Student: The target is RNA 2',3'-cyclic phosphodiesterase from Marinobacterium: MEENKPANRLFIAIDLSEAIQTLVARRLPELRDIRWVAPERLHLTLAFIGELKEEQMQPLDTALSDIAFQPFELELNRVGTFSHGTLWIGCEPCDPLVELRSKIREALKLLNITLDPRPYQPHITLAYNKEPLAEHTIAQLDAELLPEPIEMVVDQFALKNSILNNGNAPIHQVIRLYNAAN

The starting minibinder is: QSAFLAALEALLFRFQSGRISLDEFLRQLQEIYQELREFRARSGSSSSDEDDDDFDDFFQFMMDAAGDFSSEEIAEYFRRFLRRLRRRARRQ

Backbone model:
Amino acid sequence: MEENKPANRLFIAIDLSEAIQTLVARRLPELRDIRWVAPERLHLTLAFIGELKEEQMQPLDTALSDIAFQPFELELNRVGTFSHGTLWIGCEPCDPLVELRSKIREALKLLNITLDPRPYQPHITLAYNKEPLAEHTIAQLDAELLPEPIEMVVDQFALKNSILNNGNAPIHQVIRLYNAAN
Amino acid sequence: QSAFLAALEALLFRFQSGRISLDEFLRQLQEIYQELREFRARSGSSSSDEDDDDFDDFFQFMMDAAGDFSSEEIAEYFRRFLRRLRRRARRQ
């Protein structure tokens, strides 16, 4: 029997540190009918890629390796929601983050990878709800999760692949890490 | 525009009927989204509106969430999204 290779669902993201993962997990309430994203899968997406041909992988790695950026801080400062009921943590506007994403998008464009045309809305998804939560519930979550803003150091980003896991949560495989300059 | 809604409805049907896997569903959704991006590019700067923003957010949601939910839950989210698009189409 010939086994198909896993589908490439590639994306580029900043992962949260273990310290921040632990802090978020400790502050999130147990609410009925809410499925929280597991702490180790919390991330801030920089770009979606999707499927690439095998021969495109080395050029992609090379292009991402050539991106230079300085470490910077993000201030995680609010809980919000999208119209579909997604809950997320948002951040204070951050020019270095926008600049890093812009460099990544230029690299993808040069590789003829289709770019998402949307304005950038950086966020870290906490939960995918079927219905929007009431405003007072979101306000309570905001106060409990973020009694003070959380400072997050960004000194690397990752190329990741999402591998479907037989009805369980997906495996987010780190393909490569790319470090900031010193 | 109505062609994109029809394509999405056909995709939902194939997925919830079990004819395609979640992985194939996501691949086809990405293809429809890419066609929307290309349509926007040909239309110049006039492509941004509430329906386009909602689809962009829904696509991001599906790519982020796909492995965290069952196929039935994914179909429910997609169905709710399509109802929203249909309501907006009737009002235009």

Tutor: All structures and binding effects here are computed estimates, untested by experiment.

Student: What does Arg37→Lys + Asp56→Gln + Asp64→Leu do to the binder?

Tutor: Predicted binding is weaker, and the variant has no reliable placement. Originally, Arg37 hydrogen-bonds to the target's Thr114 backbone, while Asp56 and Asp64 lie against target Arg118 and Tyr128. Any of the mutations could be responsible, so the starting design remains the current lead.

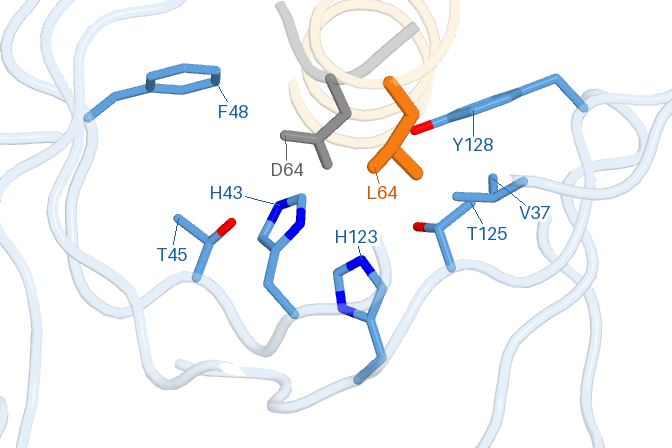
Asp64→Leu overlaid on the earlier pose near target His123 and Tyr128, with the old side chain gray, the new one orange and target residues blue. Throughout, dashed lines are the polar contacts of just the one model drawn; the text goes by what most predictions agree on, which may be fewer bonds.

Student: And Ala66→Asp + Phe69→Asp + Tyr77→Gln?

Tutor: Again predicted binding weakens, with no trustworthy pose. Phe69 normally rests on target Arg35 and Tyr128, and Tyr77 hydrogen-bonds to the target backbone from Tyr128 to Lys130. Losing these rings may cost packing, though Asp66 could also contribute.

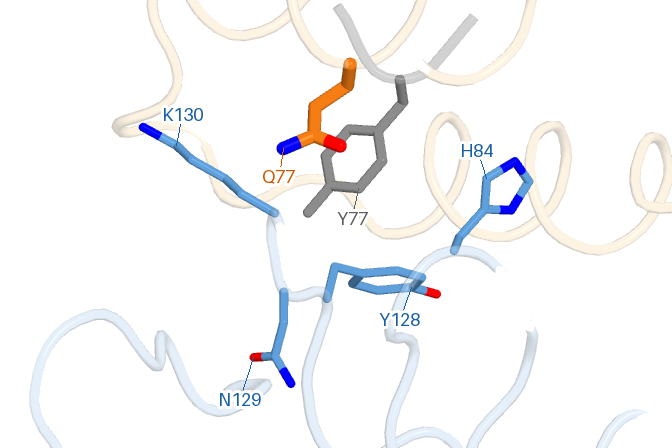
Tyr77→Gln beside target Tyr128, Asn129 and Lys130.

Student: What about Gly67→Ile?

Tutor: Predicted binding is stronger, making this the current lead. Gly67, in helix 3, only grazes a target loop. The pose shifts, and Ile67 nestles against target Phe11, Phe48 and His172, while its backbone hydrogen-bonds to Ser162 and His172. A branched hydrocarbon probably suits this aromatic patch, which glycine has no side chain to fill.

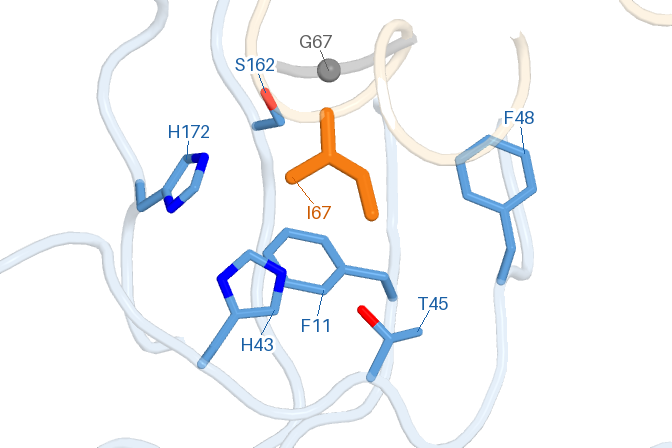
Gly67→Ile near target Phe11, Phe48 and His172, with the old binder overlaid on the new pose.

Student: How does Leu26→Ala + Asp57→Arg + Phe59→Val compare?

Tutor: It gives weaker predicted binding and is dropped. Ala26 loses leucine's faint touch on target Phe48, and Arg57 gives up aspartate's hydrogen bond to target Ser83. Val59 packs against target Arg118, so the losses are the likelier explanation.

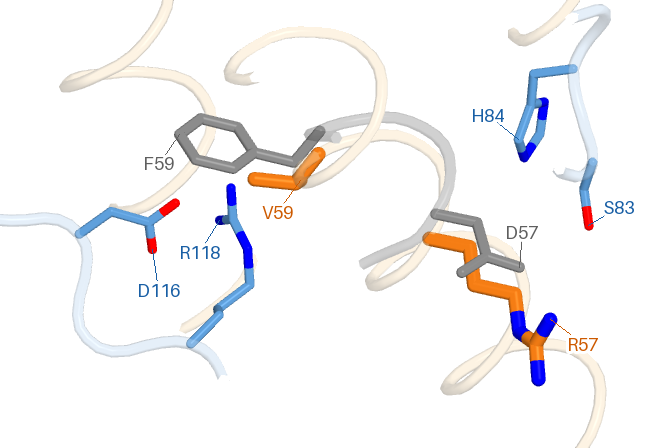
Asp57→Arg and Phe59→Val with target Ser83, His84, Asp116 and Arg118.

Student: Suppose we take Gln60→Glu + Asp64→Leu + Tyr77→Asn.

Tutor: Predicted binding is far weaker, and the pose becomes uncertain. In the current lead, Gln60 and Asp64 hydrogen-bond to target Arg118 and His123 respectively, and Tyr77 leans on target Lys130. Leucine's side chain cannot hydrogen-bond, and both variants carrying Leu64 lack a dependable pose, although neither isolates it.

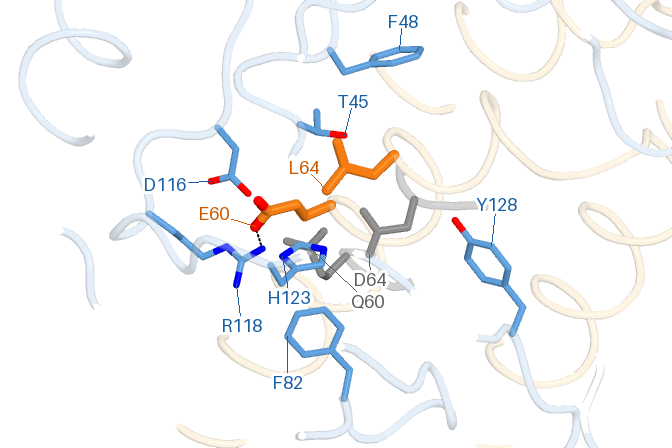
Gln60→Glu and Asp64→Leu among target Phe82, Arg118, His123 and Tyr128.

Student: And Phe69→Leu alone?

Tutor: This strengthens predicted binding and becomes the current lead. From the loop after helix 3, leucine contacts target Arg35 and Tyr128 just as phenylalanine does. Binder Phe61 and Asp64 gain packing on target Thr86 and His123, so a smaller hydrophobic side chain may let the helix settle better.

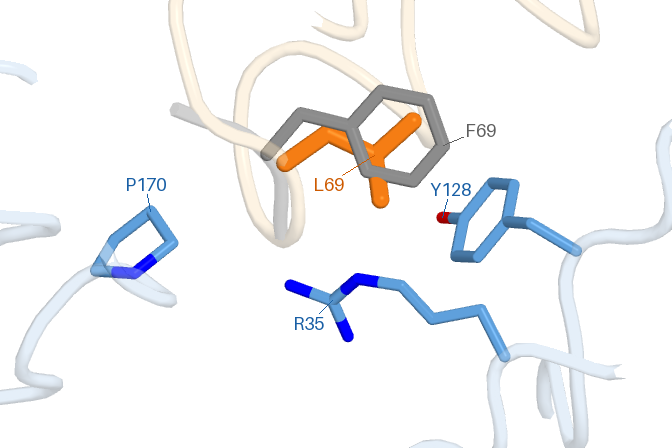
Phe69→Leu beside target Arg35 and Tyr128.

Student: What happens with Asp54→Gln + Phe59→Arg + Tyr77→Leu?

Tutor: Binding is predicted to be weaker, so the current lead stays. Gln54 loses aspartate's hydrogen bonding to target His84, and Leu77 keeps target Lys130 but loses Asn129. Arg59 forms a salt bridge with target Asp116, yet also sits near the target's positive Arg118, which may cancel the benefit.

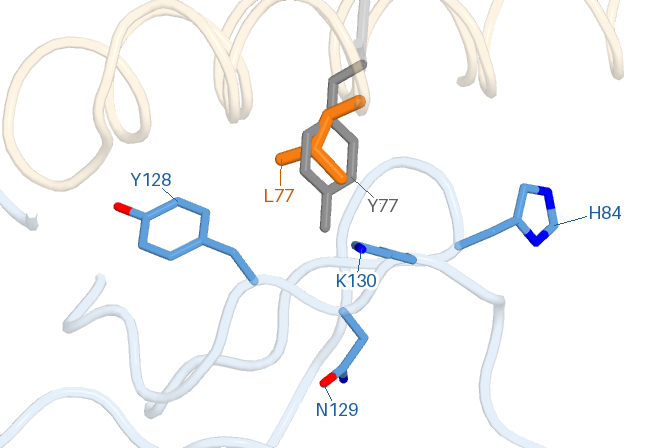
Tyr77→Leu near target Asn129 and Lys130.

Student: How about Met63→Val + Asp68→Val + Ser71→Pro?

Tutor: The prediction is much weaker binding. Val63 still meets target Phe48 and Pro71 now rests on target Leu164, but Val68 loses aspartate's hydrogen bonds with target Tyr128 and Arg35. That polar loss is a plausible cause, though the mutations cannot be separated.

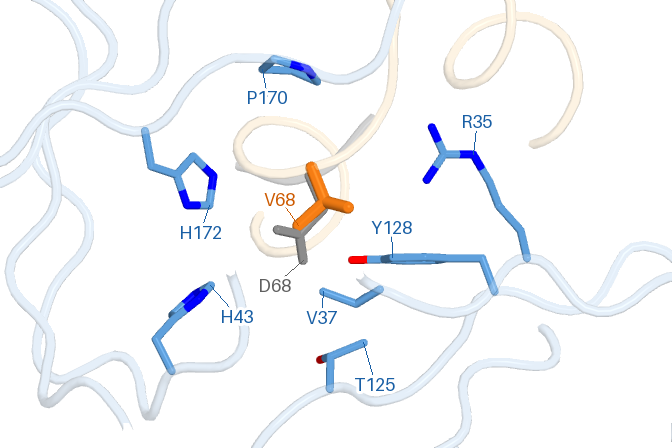
Asp68→Val near target Arg35 and Tyr128.

Student: What does Phe59→Val do by itself?

Tutor: Predicted binding is essentially unchanged, so it is not adopted. Either side chain packs against target Arg118, suggesting that the ring is dispensable.

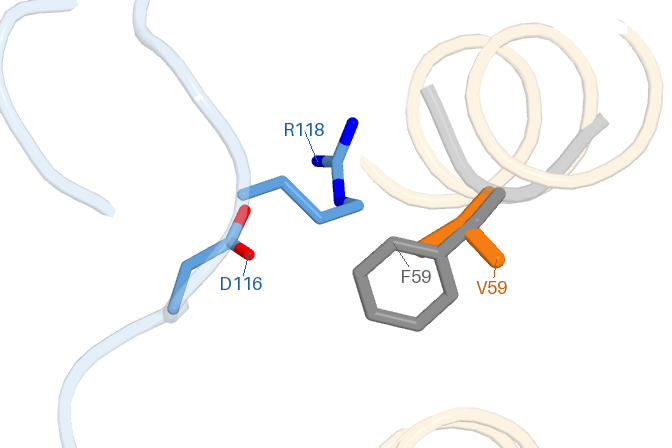
Phe59→Val beside target Asp116 and Arg118.

Student: And Arg84→Trp?

Tutor: Predicted binding stays about level, and the current lead keeps arginine. This helix 4 position trades a hydrogen bond to the target's His84 for packing against it, apparently an even exchange.

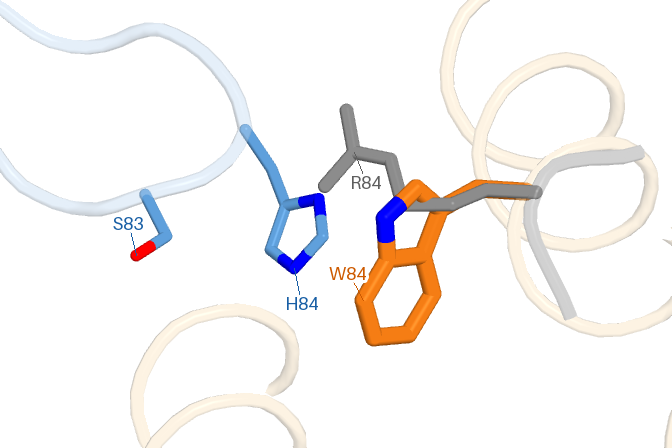
Binder Arg84→Trp beside target Ser83 and His84.

Student: What comes of Asp23→Thr + Ser71→Asp?

Tutor: Stronger predicted binding makes this the current lead. Asp23, in helix 2, sits near the target's similarly negative Glu51; neutral threonine instead hydrogen-bonds to that residue's backbone and contacts Gly50. At the start of helix 4, Ser71 merely brushes target Leu164, whereas Asp71 forms a salt bridge with target Arg9. Both improve the charge match, so either could account for the gain.

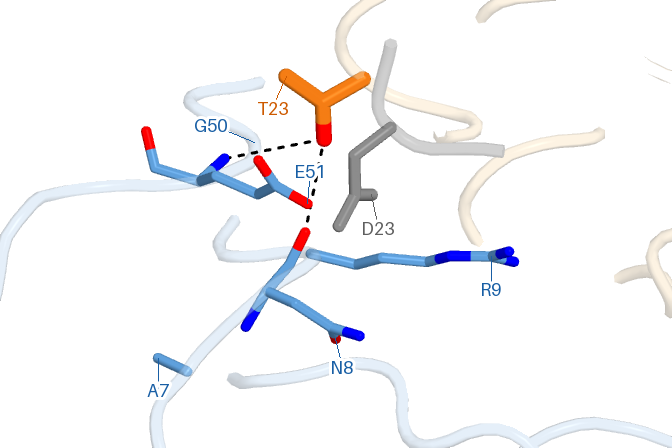
Asp23→Thr near target Gly50 and Glu51.

Student: How does Leu26→Tyr + Glu72→Tyr fare?

Tutor: Predicted binding weakens. Neither tyrosine finds a steady partner, so Leu26's packing on target Phe48 disappears, along with Glu72's slight contact with target Gly167. Binder Thr23 also loses target Gly50, hinting that helix 2 fits less well.

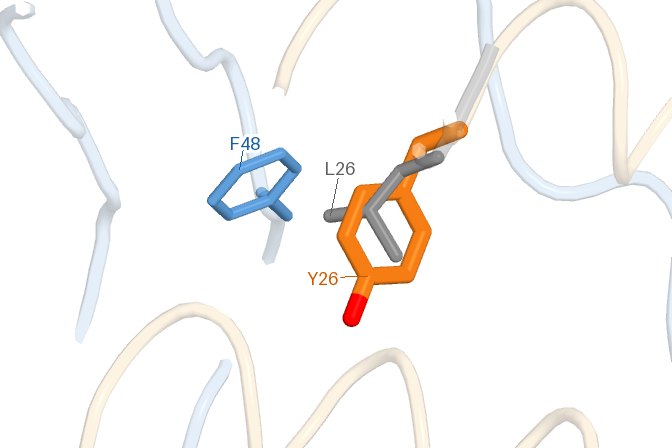
Leu26→Tyr near target Phe48.

Student: And Leu26→Phe + Ser70→Met?

Tutor: This too is weaker in predicted binding, leaving the current lead in place. Phe26 retains target Phe48, and Met70 adds target Asn168 to serine's contact with Gly167. These contacts do not explain the decline.

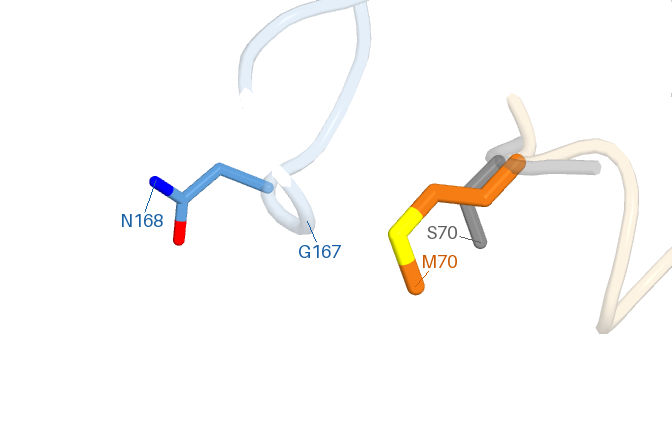
Ser70→Met beside target Gly167 and Asn168.

Student: What about Phe59→Val + Phe61→Leu + Met63→Ile?

Tutor: Predicted binding grows stronger, and these helix 3 mutations enter the current lead. Val59 stays on target Arg118, Leu61 keeps target His84 and Tyr128 while losing Thr86, and Ile63 adds target Asp116 to its Phe48 contact. Binder Asp56 also gains a salt bridge with target Arg118. Compact hydrophobic side chains may seat the helix better, but none earns individual credit.

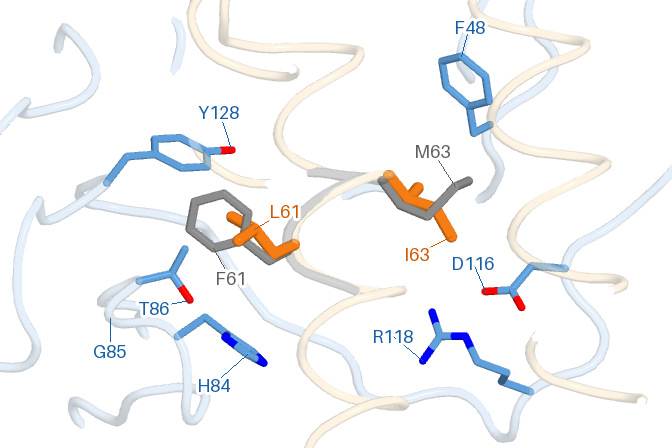
Phe61→Leu and Met63→Ile with target Phe48, His84, Asp116 and Tyr128.

Student: And Ala65→Phe?

Tutor: Binding is predicted to be far weaker. Phe65 presses on target Tyr128, which alanine only skims, but binder Leu61 loses that tyrosine and the Asp56 salt bridge disappears. Despite new contacts elsewhere, the ring probably crowds the interface and displaces its neighbors.

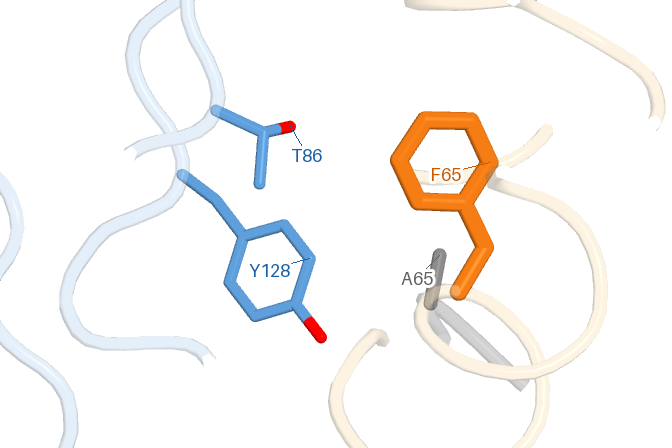
Ala65→Phe near target Thr86 and Tyr128.

Student: Which design is best overall?

Tutor: The one carrying Asp23→Thr + Phe59→Val + Phe61→Leu + Met63→Ile + Gly67→Ile + Phe69→Leu + Ser71→Asp. Its modeled interface is confident, and its predicted binding is far stronger than the starting design's.

Its sequence is: QSAFLAALEALLFRFQSGRISLTEFLRQLQEIYQELREFRARSGSSSSDEDDDDFDDFVQLMIDAAIDLSDEEIAEYFRRFLRRLRRRARRQ

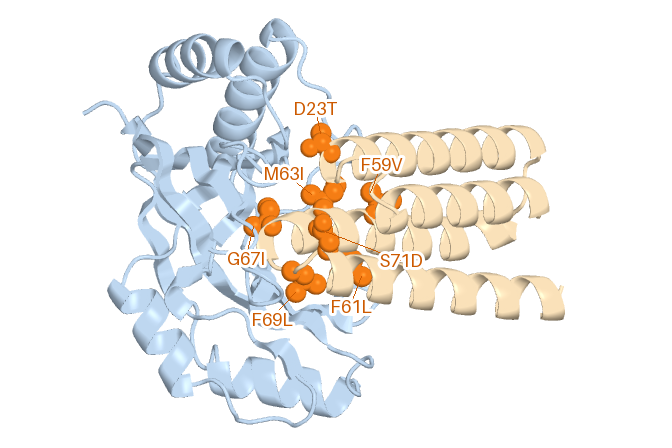
The final complex, with the target pale blue, the binder pale orange and side chains that differ from the start as orange spheres.

Student: So what does this target want from a binder?

Tutor: The predictions favor aliphatic side chains along helix 3 and the following loop, most clearly Ile67 against target Phe11, Phe48 and His172, and Leu69 against target Arg35 and Tyr128. With less direct evidence, they favor binder Leu26 and Ile63 on target Phe48, and binder Leu61 on target His84 and Tyr128.

Around that core, they favor keeping the binder's hydrogen-bonding Asp54, Asp57, Gln60, Asp64, Asp68 and Tyr77, although these are only ever replaced in combinations. Charges should suit their neighbors: neutral Thr23 by target Glu51, and acidic Asp56 and Asp71 by target Arg118 and Arg9.

Binder positions 59 and 84 tolerate some variation. The predictions argue against bulk at 65 and, more tentatively, against rings at 26 or hydrophobic replacements at 64 and 68.